The target is the TrbM protein from Halomonadaceae, or possibly one domain of it.

Target sequence: MRFFILIAGLFAAPFAMGQDLPRYDPEAYCQADTDSNSLYNLCIDDEQHYYDALRQRWSDVPADIKRYCIDDNQAGTGRPSYSMLELCISDEVDAAENESSFSFD

The binder is an 80-residue minibinder that faces the target with its β-strands and loops.

Starting design: ERVYVKIVIYLTDDGKYLIRIFVNGELVASVEVESLTDEEVKELVANVVDELESQGYSVERVYGRERIKMILIYIRAEDQ

Backbone model:
């Protein structure tokens, strides 16, 4: 007899998965942020590094953190970037895993 | 109303440091210096925070990290 996991819980999880990893324009970002070929190359390499890191972890990032960091990255930079997105994602995930608690014991 | 400050510090090929400061995506400072210590970076960030507070903002978050030849600092502040 096959055991079936509660379907309602599983369907709720897909609705909580959140947005896809956005498609930014790292070349436009780095062209605006740098004024030399060597700095542009550093910027592009950094963008590639964080894009790759985000791809690997994206499915594990909570939907509310995805939404918060995507919105924050868009609001704050003029041109969104993967380096800025990953910085926000990592900080918010670390904070969620290490939540402070208060007690009136 | 929020203000976003980004500080990017590049270690250039000739061993100098290029400091670029953006406010809401607009470049407002670009300064090259011969040397820059970790303490001087902390002082730069503290001075930006102090300036924002003097203008009536409350700094909500400061993010920062270093990766190969590049330091990225991001500051979000809310007016009061």
């Amino acid at each position: 007899m096959r055991f079936f996991i509660l379907i309602a819980g599983l369907f709720a999880a897909p609705f909580a998965m959140g947005q896809d990893l956005p498609r930014y324009d790292p070349e436009a970002y780095c062209q605006a942020d740098t004024d030399s070929n060597s700095l542009y190359n550093l910027c592009i390499d950094d963008e590639q590094h964080y894009y790759d890191a985000l791809r690997q972890r994206w499915s594990d990032v909570p939907a509310d953190i995805k939404r918060y960091c995507i919105d924050d990255n868009q609001a704050g930079t003029g041109r969104p970037s993967y380096s800025m997105l990953e910085l926000c994602i990592s900080d918010e995930v670390d904070a969620a895993e290490n939540e402070s608690s208060f007690s009136f014991d | 109303e929020r203000v976003y400050v980004k500080i990017v510090i590049y270690l250039t090929d000739d061993g100098k440091y290029l400091i670029r400061i953006f406010v809401n995506g607009e470049l407002v400072a670009s300064v090259e210096v011969e040397s820059l210590t970790d303490e001087e970076v902390k002082e730069l960030v503290a001075n930006v925070v102090d300036e924002l507070e003097s203008q009536g903002y409350s700094v909500e978050r400061v993010y920062g990290r270093e990766r190969i030849k590049m330091i990225l600092i991001y500051i979000r502040a809310e007016d009061q």

The site on the target is mostly helical. It mixes acidic residues (D33, D35, D46, D71, D72, E86, D91, E92) with aliphatic ones (L39, L42, M84, L87) and tyrosines (Y29, Y50, Y68). All structures and binding changes here come from computer prediction, and none has been measured. Each mutant is made from the best design so far and compared with it, and its substitutions are kept only if predicted binding improves.

## Mutant 1: R65→M/R67→S

The binder's R65 hydrogen-bonds to target Y50 and the S83 backbone, forms a salt bridge with E86 and rests on L87. Binder R67 pairs with target D46 and touches H49 and Y50. Replacing both greatly worsens predicted binding, and the mutant cannot be placed reliably. Losing two positive charges beside acidic residues is a plausible cause, though the two effects cannot be separated.

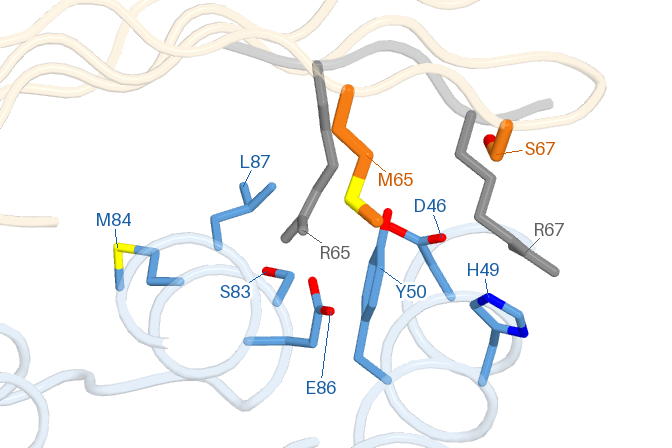
R65→M/R67→S near target D46, Y50 and E86, with old side chains in gray, new ones in orange and target residues in blue. Here and below, any dashes link polar atoms that lie close in one sampled model; the text goes by what most predictions agree on, which may be fewer bonds.

## Mutant 2: K6→V

On the binder's first strand, K6 hydrogen-bonds to target Y29, pairs with D33 and lies against M84. Valine brings a large loss in predicted affinity and leaves the docking uncertain. Short and uncharged, it probably cannot replace either polar interaction.

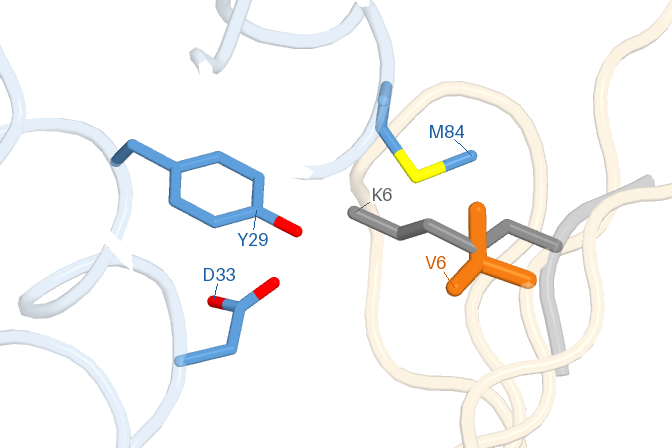
K6→V beside target Y29, D33 and M84.

## Mutant 3: D13→F

D13, in a binder loop, only grazes target S38. Phenylalanine here is likely to be highly detrimental to binding, and no dependable complex emerges. So faint a contact does not explain the result; the loop may need aspartate for its shape.

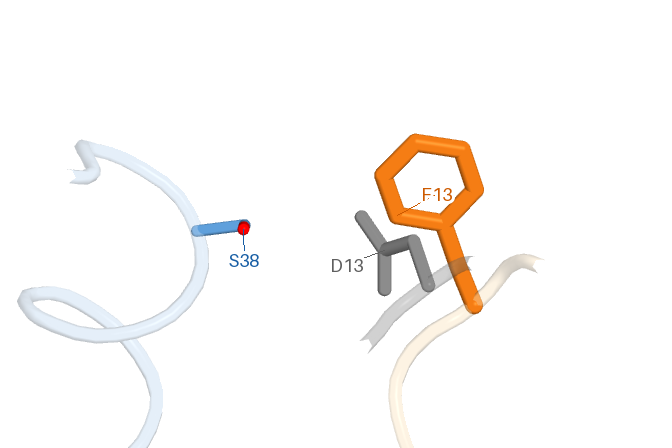
D13→F beside target S38.

## Mutant 4: F22→I

F22, on the binder's second strand, lies against target D33. Isoleucine sharply weakens predicted affinity, with no trustworthy binding arrangement. A branched hydrocarbon may fit against this aspartate less well than a flat ring.

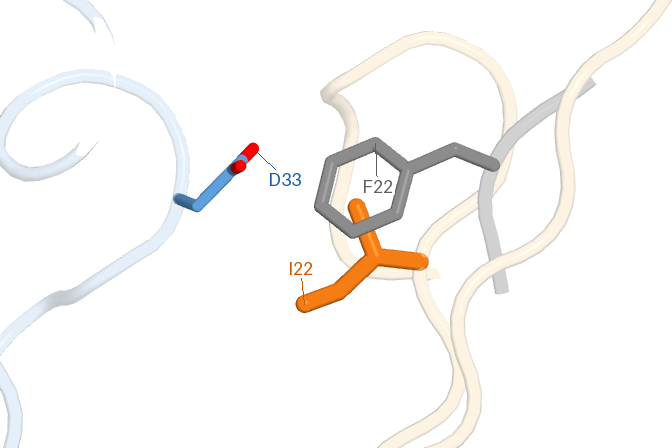
F22→I beside target D33.

## Mutant 5: R65→G

This substitution removes the side chain on the binder's fourth strand that reaches target Y50, S83, E86 and L87. With R65→G, modelled binding improves, and the mutant becomes the best design so far.

Glycine merely brushes L87, but binder R67 gives up target D46 and H49 and takes over the position against Y50, S83, E86 and L87. Binder L18 also gains contact with target L39, and binder Y63 hydrogen-bonds to target D72. The spot beside E86 apparently suits one arginine, and glycine may give R67 the room and flexibility to fill it. Mutant 1 had no arginine left at either position.

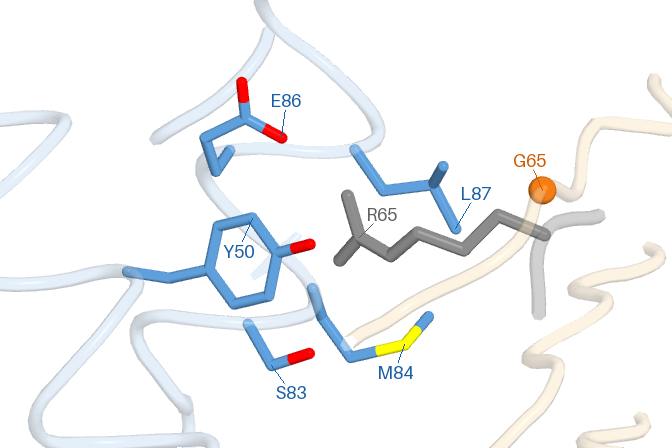
R65→G near target Y50, S83, E86 and L87.

## Mutant 6: R67→K

The binder's loop residue R67 now pairs with target E86, hydrogen-bonds to the S83 backbone and rests on Y50 and L87. Consider R67→K, which is predicted to worsen binding severely. No clear docking remains. Lysine keeps the charge, so arginine's broad, flat guanidinium group, able to donate several hydrogen bonds, probably matters too.

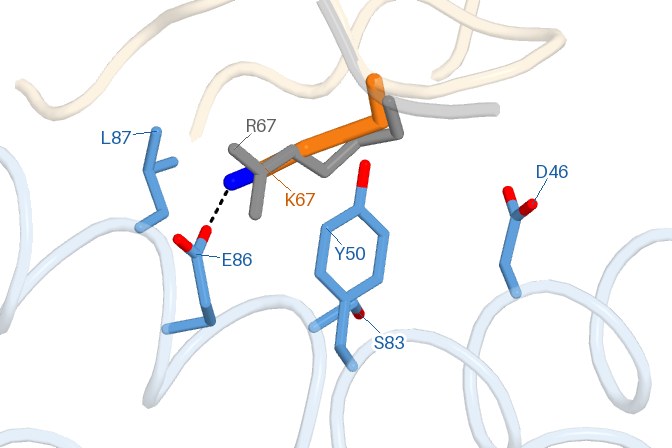
R67→K near target Y50, S83, E86 and L87.

## Mutant 7: F22→L/K69→G

Binder F22 contacts target D33, while the binder's loop residue K69 leans on target L42. The double mutant shows a large loss in computed affinity. Leucine still touches D33, but glycine has no lasting contact, and binder L18 parts from target L39. Reduced packing around L39 and L42 may be responsible, though neither substitution is tested alone.

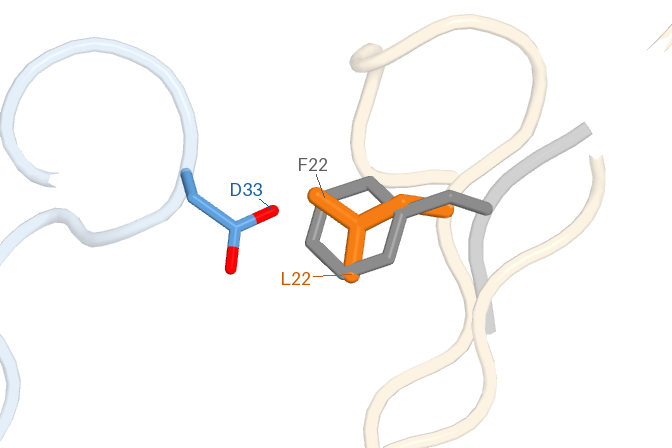
F22→L beside target D33.

## Mutant 8: K6→T/I68→E

Binder K6 bonds to target Y29 and D33. The binder's loop residue I68 touches target H49 and hydrogen-bonds through its backbone to D46. This pair is likely to be very harmful to binding, and its placement is unresolved. Either change could be at fault: threonine cannot form the salt bridge, and glutamate brings negative charge near D46.

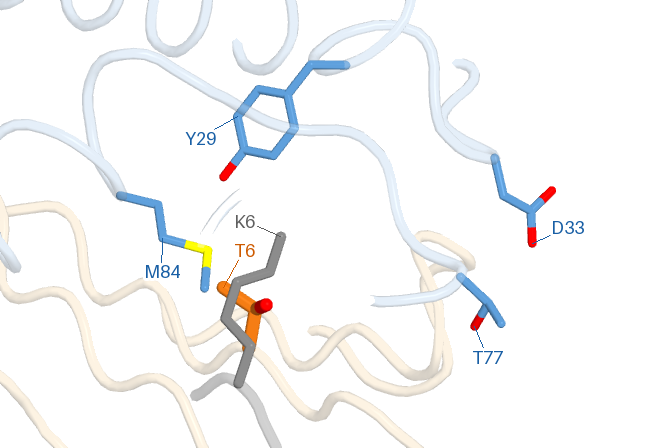
K6→T near target Y29, D33 and M84.

## Mutant 9: K6→Q

Glutamine offers a long, neutral, polar side chain in place of the binder lysine that engages target Y29 and D33. It weakens predicted affinity, though less drastically than valine did. Q6 turns instead to target T77 and hydrogen-bonds to R79, while binder M70 loses target L42. The new contacts seem not to repay the lost salt bridge.

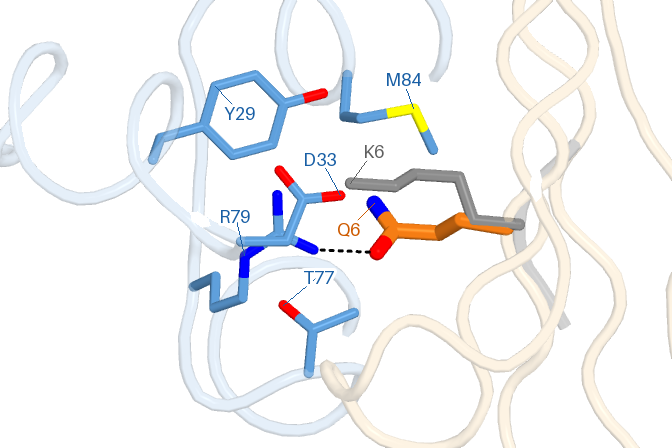
K6→Q among target Y29, D33, T77 and R79.

## Mutant 10: Y63→R

Y63, on the binder's fourth strand, hydrogen-bonds to target D72 and lies across L87 and C88. With Y63→R, predicted binding improves, giving a new best design so far.

Arginine retains the packing on L87 and C88 and forms salt bridges with target D72, D91 and E92. Binder R61 relinquishes D91 and E92, so this is partly a handover. Position 63 appears well placed for a side chain whose hydrocarbon stem covers a nonpolar patch while its charged tip reaches the surrounding acids.

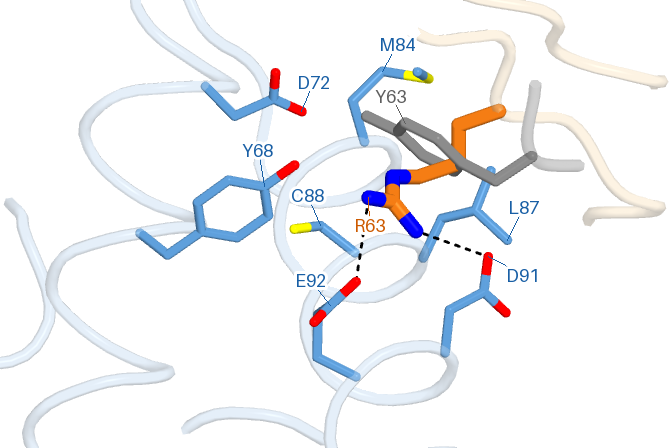
Y63→R among target D72, L87, C88, D91 and E92.

## Mutant 11: V5→H/F22→R

V5, on the binder's first strand, has no persistent target contact, and binder F22 rests on target D33. Together these substitutions tend to improve binding in the prediction, and both are carried forward.

H5 likewise makes no steady contact. R22 keeps the packing on D33, adds a salt bridge and takes over a hydrogen bond to its backbone from binder R20. Binder R2 gains bonds to target D71 and G76, and binder Y4 to the target's D72 backbone. Arginine offers D33 a charge that phenylalanine, isoleucine and leucine lack, but the gain cannot be assigned to it alone.

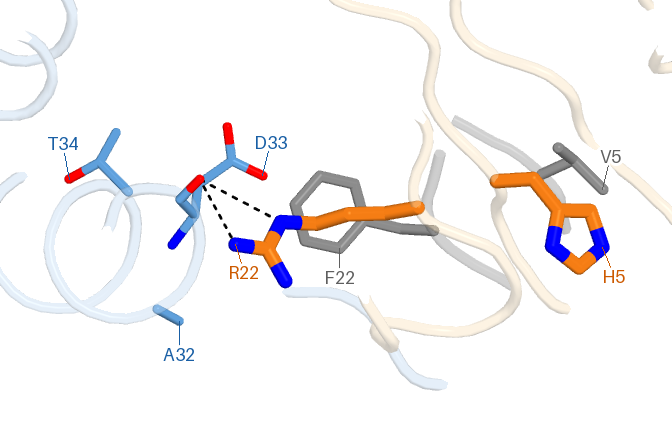
V5→H/F22→R, with target A32, D33 and T34.

## Mutant 12: M70→V

M70, on the binder's fifth strand, nestles against target L42 and D46. Valine gives a large drop in predicted affinity, and the complex becomes ill defined. It probably lacks the reach and pliability that let methionine span both residues.

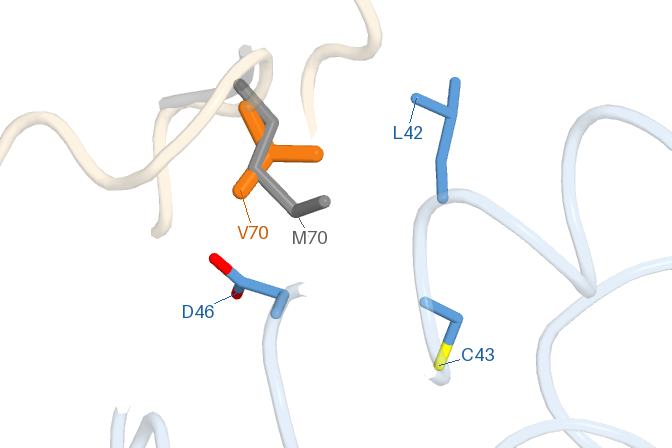
M70→V near target L42, C43 and D46.

## Mutant 13: R67→S

Binder R67 still contacts target Y50, S83, E86 and L87. Serine is likely to be strongly detrimental to binding. It hydrogen-bonds to target D46 but replaces none of those contacts, and the distant binder R2 loses target D71 and G76. New bonds from binder K69 and Y74 do not compensate. As with lysine, the spot beside E86 seems to need arginine specifically.

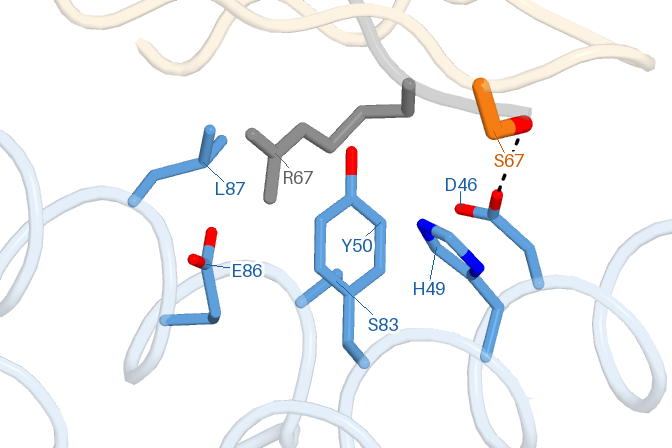
R67→S near target D46, Y50, S83, E86 and L87.

## Mutant 14: V8→K

V8, on the binder's first strand, lies at the edge of contact with target D33. Lysine greatly weakens predicted affinity, even though it forms a salt bridge with D33. That aspartate already pairs with binder K6 and R22, so another cation may crowd it and shift the binder. Consistent with this, binder R2 and Y4 lose their bonds to target D71, G76 and the D72 backbone.

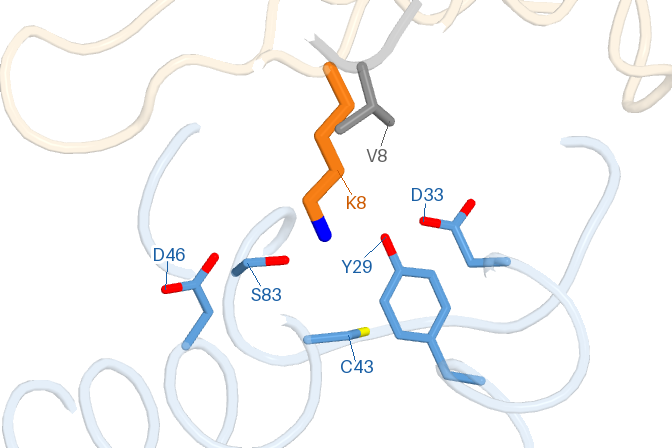
V8→K near target Y29, D33 and D46.

## Mutant 15: R63→Y/I68→L

Binder R63 pairs with target D72, D91 and E92, and binder I68 fits against target D46, H49 and Y50. With both replaced, modelled binding weakens severely and no convincing complex forms. Tyrosine forfeits the salt bridges, but earlier designs docked with it, so leucine's different branching may also contribute.

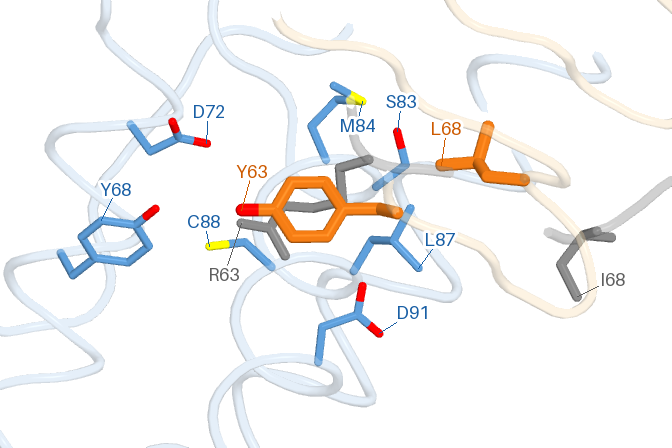
R63→Y/I68→L, with target D72, L87, C88 and D91.

## Mutant 16: L18→V

L18, on the binder's second strand, sits against target L39. Consider L18→V, which is expected to worsen binding greatly and yields no reliable docking. Valine is also hydrophobic but may be too short to meet L39.

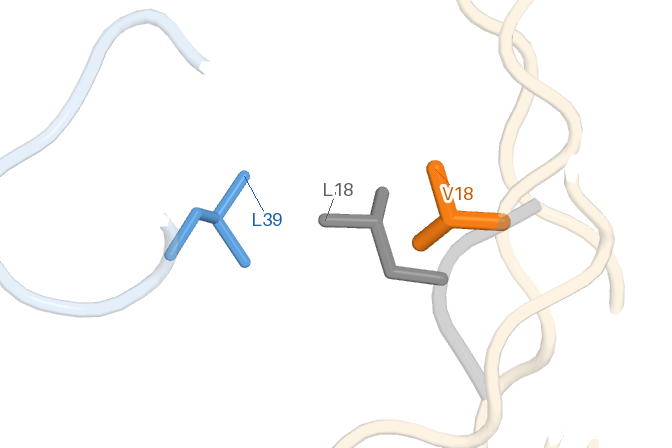
L18→V beside target L39, with the mutant laid onto the earlier design's pose.

## Mutant 17: K6→R/I68→G

Binder K6 engages target Y29 and D33, while binder I68 covers target D46, H49 and Y50. The mutant suffers a large loss in predicted affinity, and its position is uncertain. Arginine preserves the charge but adds bulk, and glycine removes the side-chain packing entirely. Either could account for the loss.

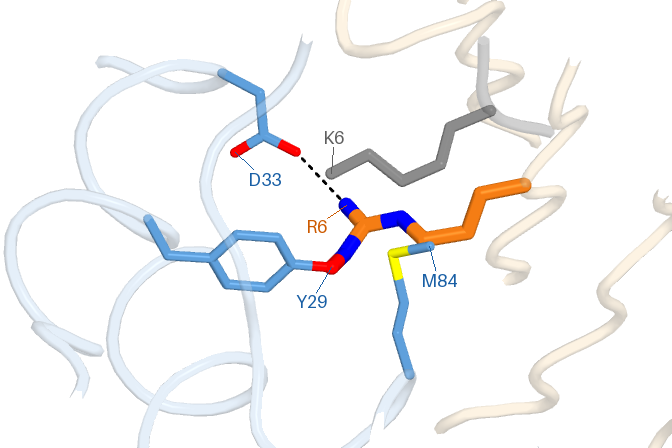
K6→R near target Y29, D33 and M84.

## Mutant 18: K6→V

Valine again replaces the binder lysine bonded to target Y29 and D33, this time with binder R22 also paired to D33. It is likely to be highly detrimental to binding, and the docking is again unresolved. R22 apparently cannot stand in for K6.

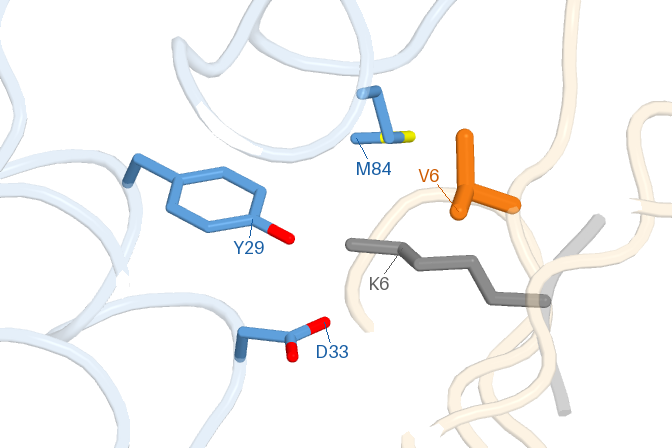
K6→V near target Y29, D33 and M84, with the mutant laid onto the earlier design's pose.

## What the target wants

The best design overall is mutant 11, which carries V5→H/F22→R/Y63→R/R65→G. It is predicted to bind far better than the starting design, with a confidently modelled interface.

Final design: ERVYHKIVIYLTDDGKYLIRIRVNGELVASVEVESLTDEEVKELVANVVDELESQGYSVERVRGGERIKMILIYIRAEDQ

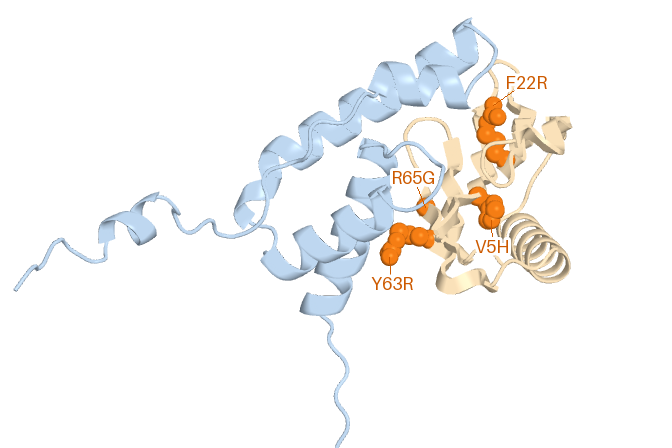
The final complex, with the target pale blue, the binder pale orange and side chains that differ from the start as orange spheres.

The predictions favor positive side chains placed precisely against the target's acids. The strongest cases are binder K6 at target Y29 and D33, binder R63 among target D72, D91 and E92, and binder R67 at target S83 and E86, with glycine at binder position 65 apparently making room. Binder R22 at target D33 is also favored, though tested only together with H5.

They also favor nonpolar side chains with enough reach: binder L18 against target L39, and binder M70 against target L42 and D46. Binder I68, against target D46, H49 and Y50, is worth retaining, although it was changed only in double mutants.

The predictions disfavor shortening binder L18 or M70, neutralizing K6, replacing R67 even with lysine, and introducing isoleucine at 22 or phenylalanine at 13. Nor is more positive charge always helpful: lysine at binder position 8 adds a salt bridge to an aspartate that already has partners, yet predicted binding falls steeply.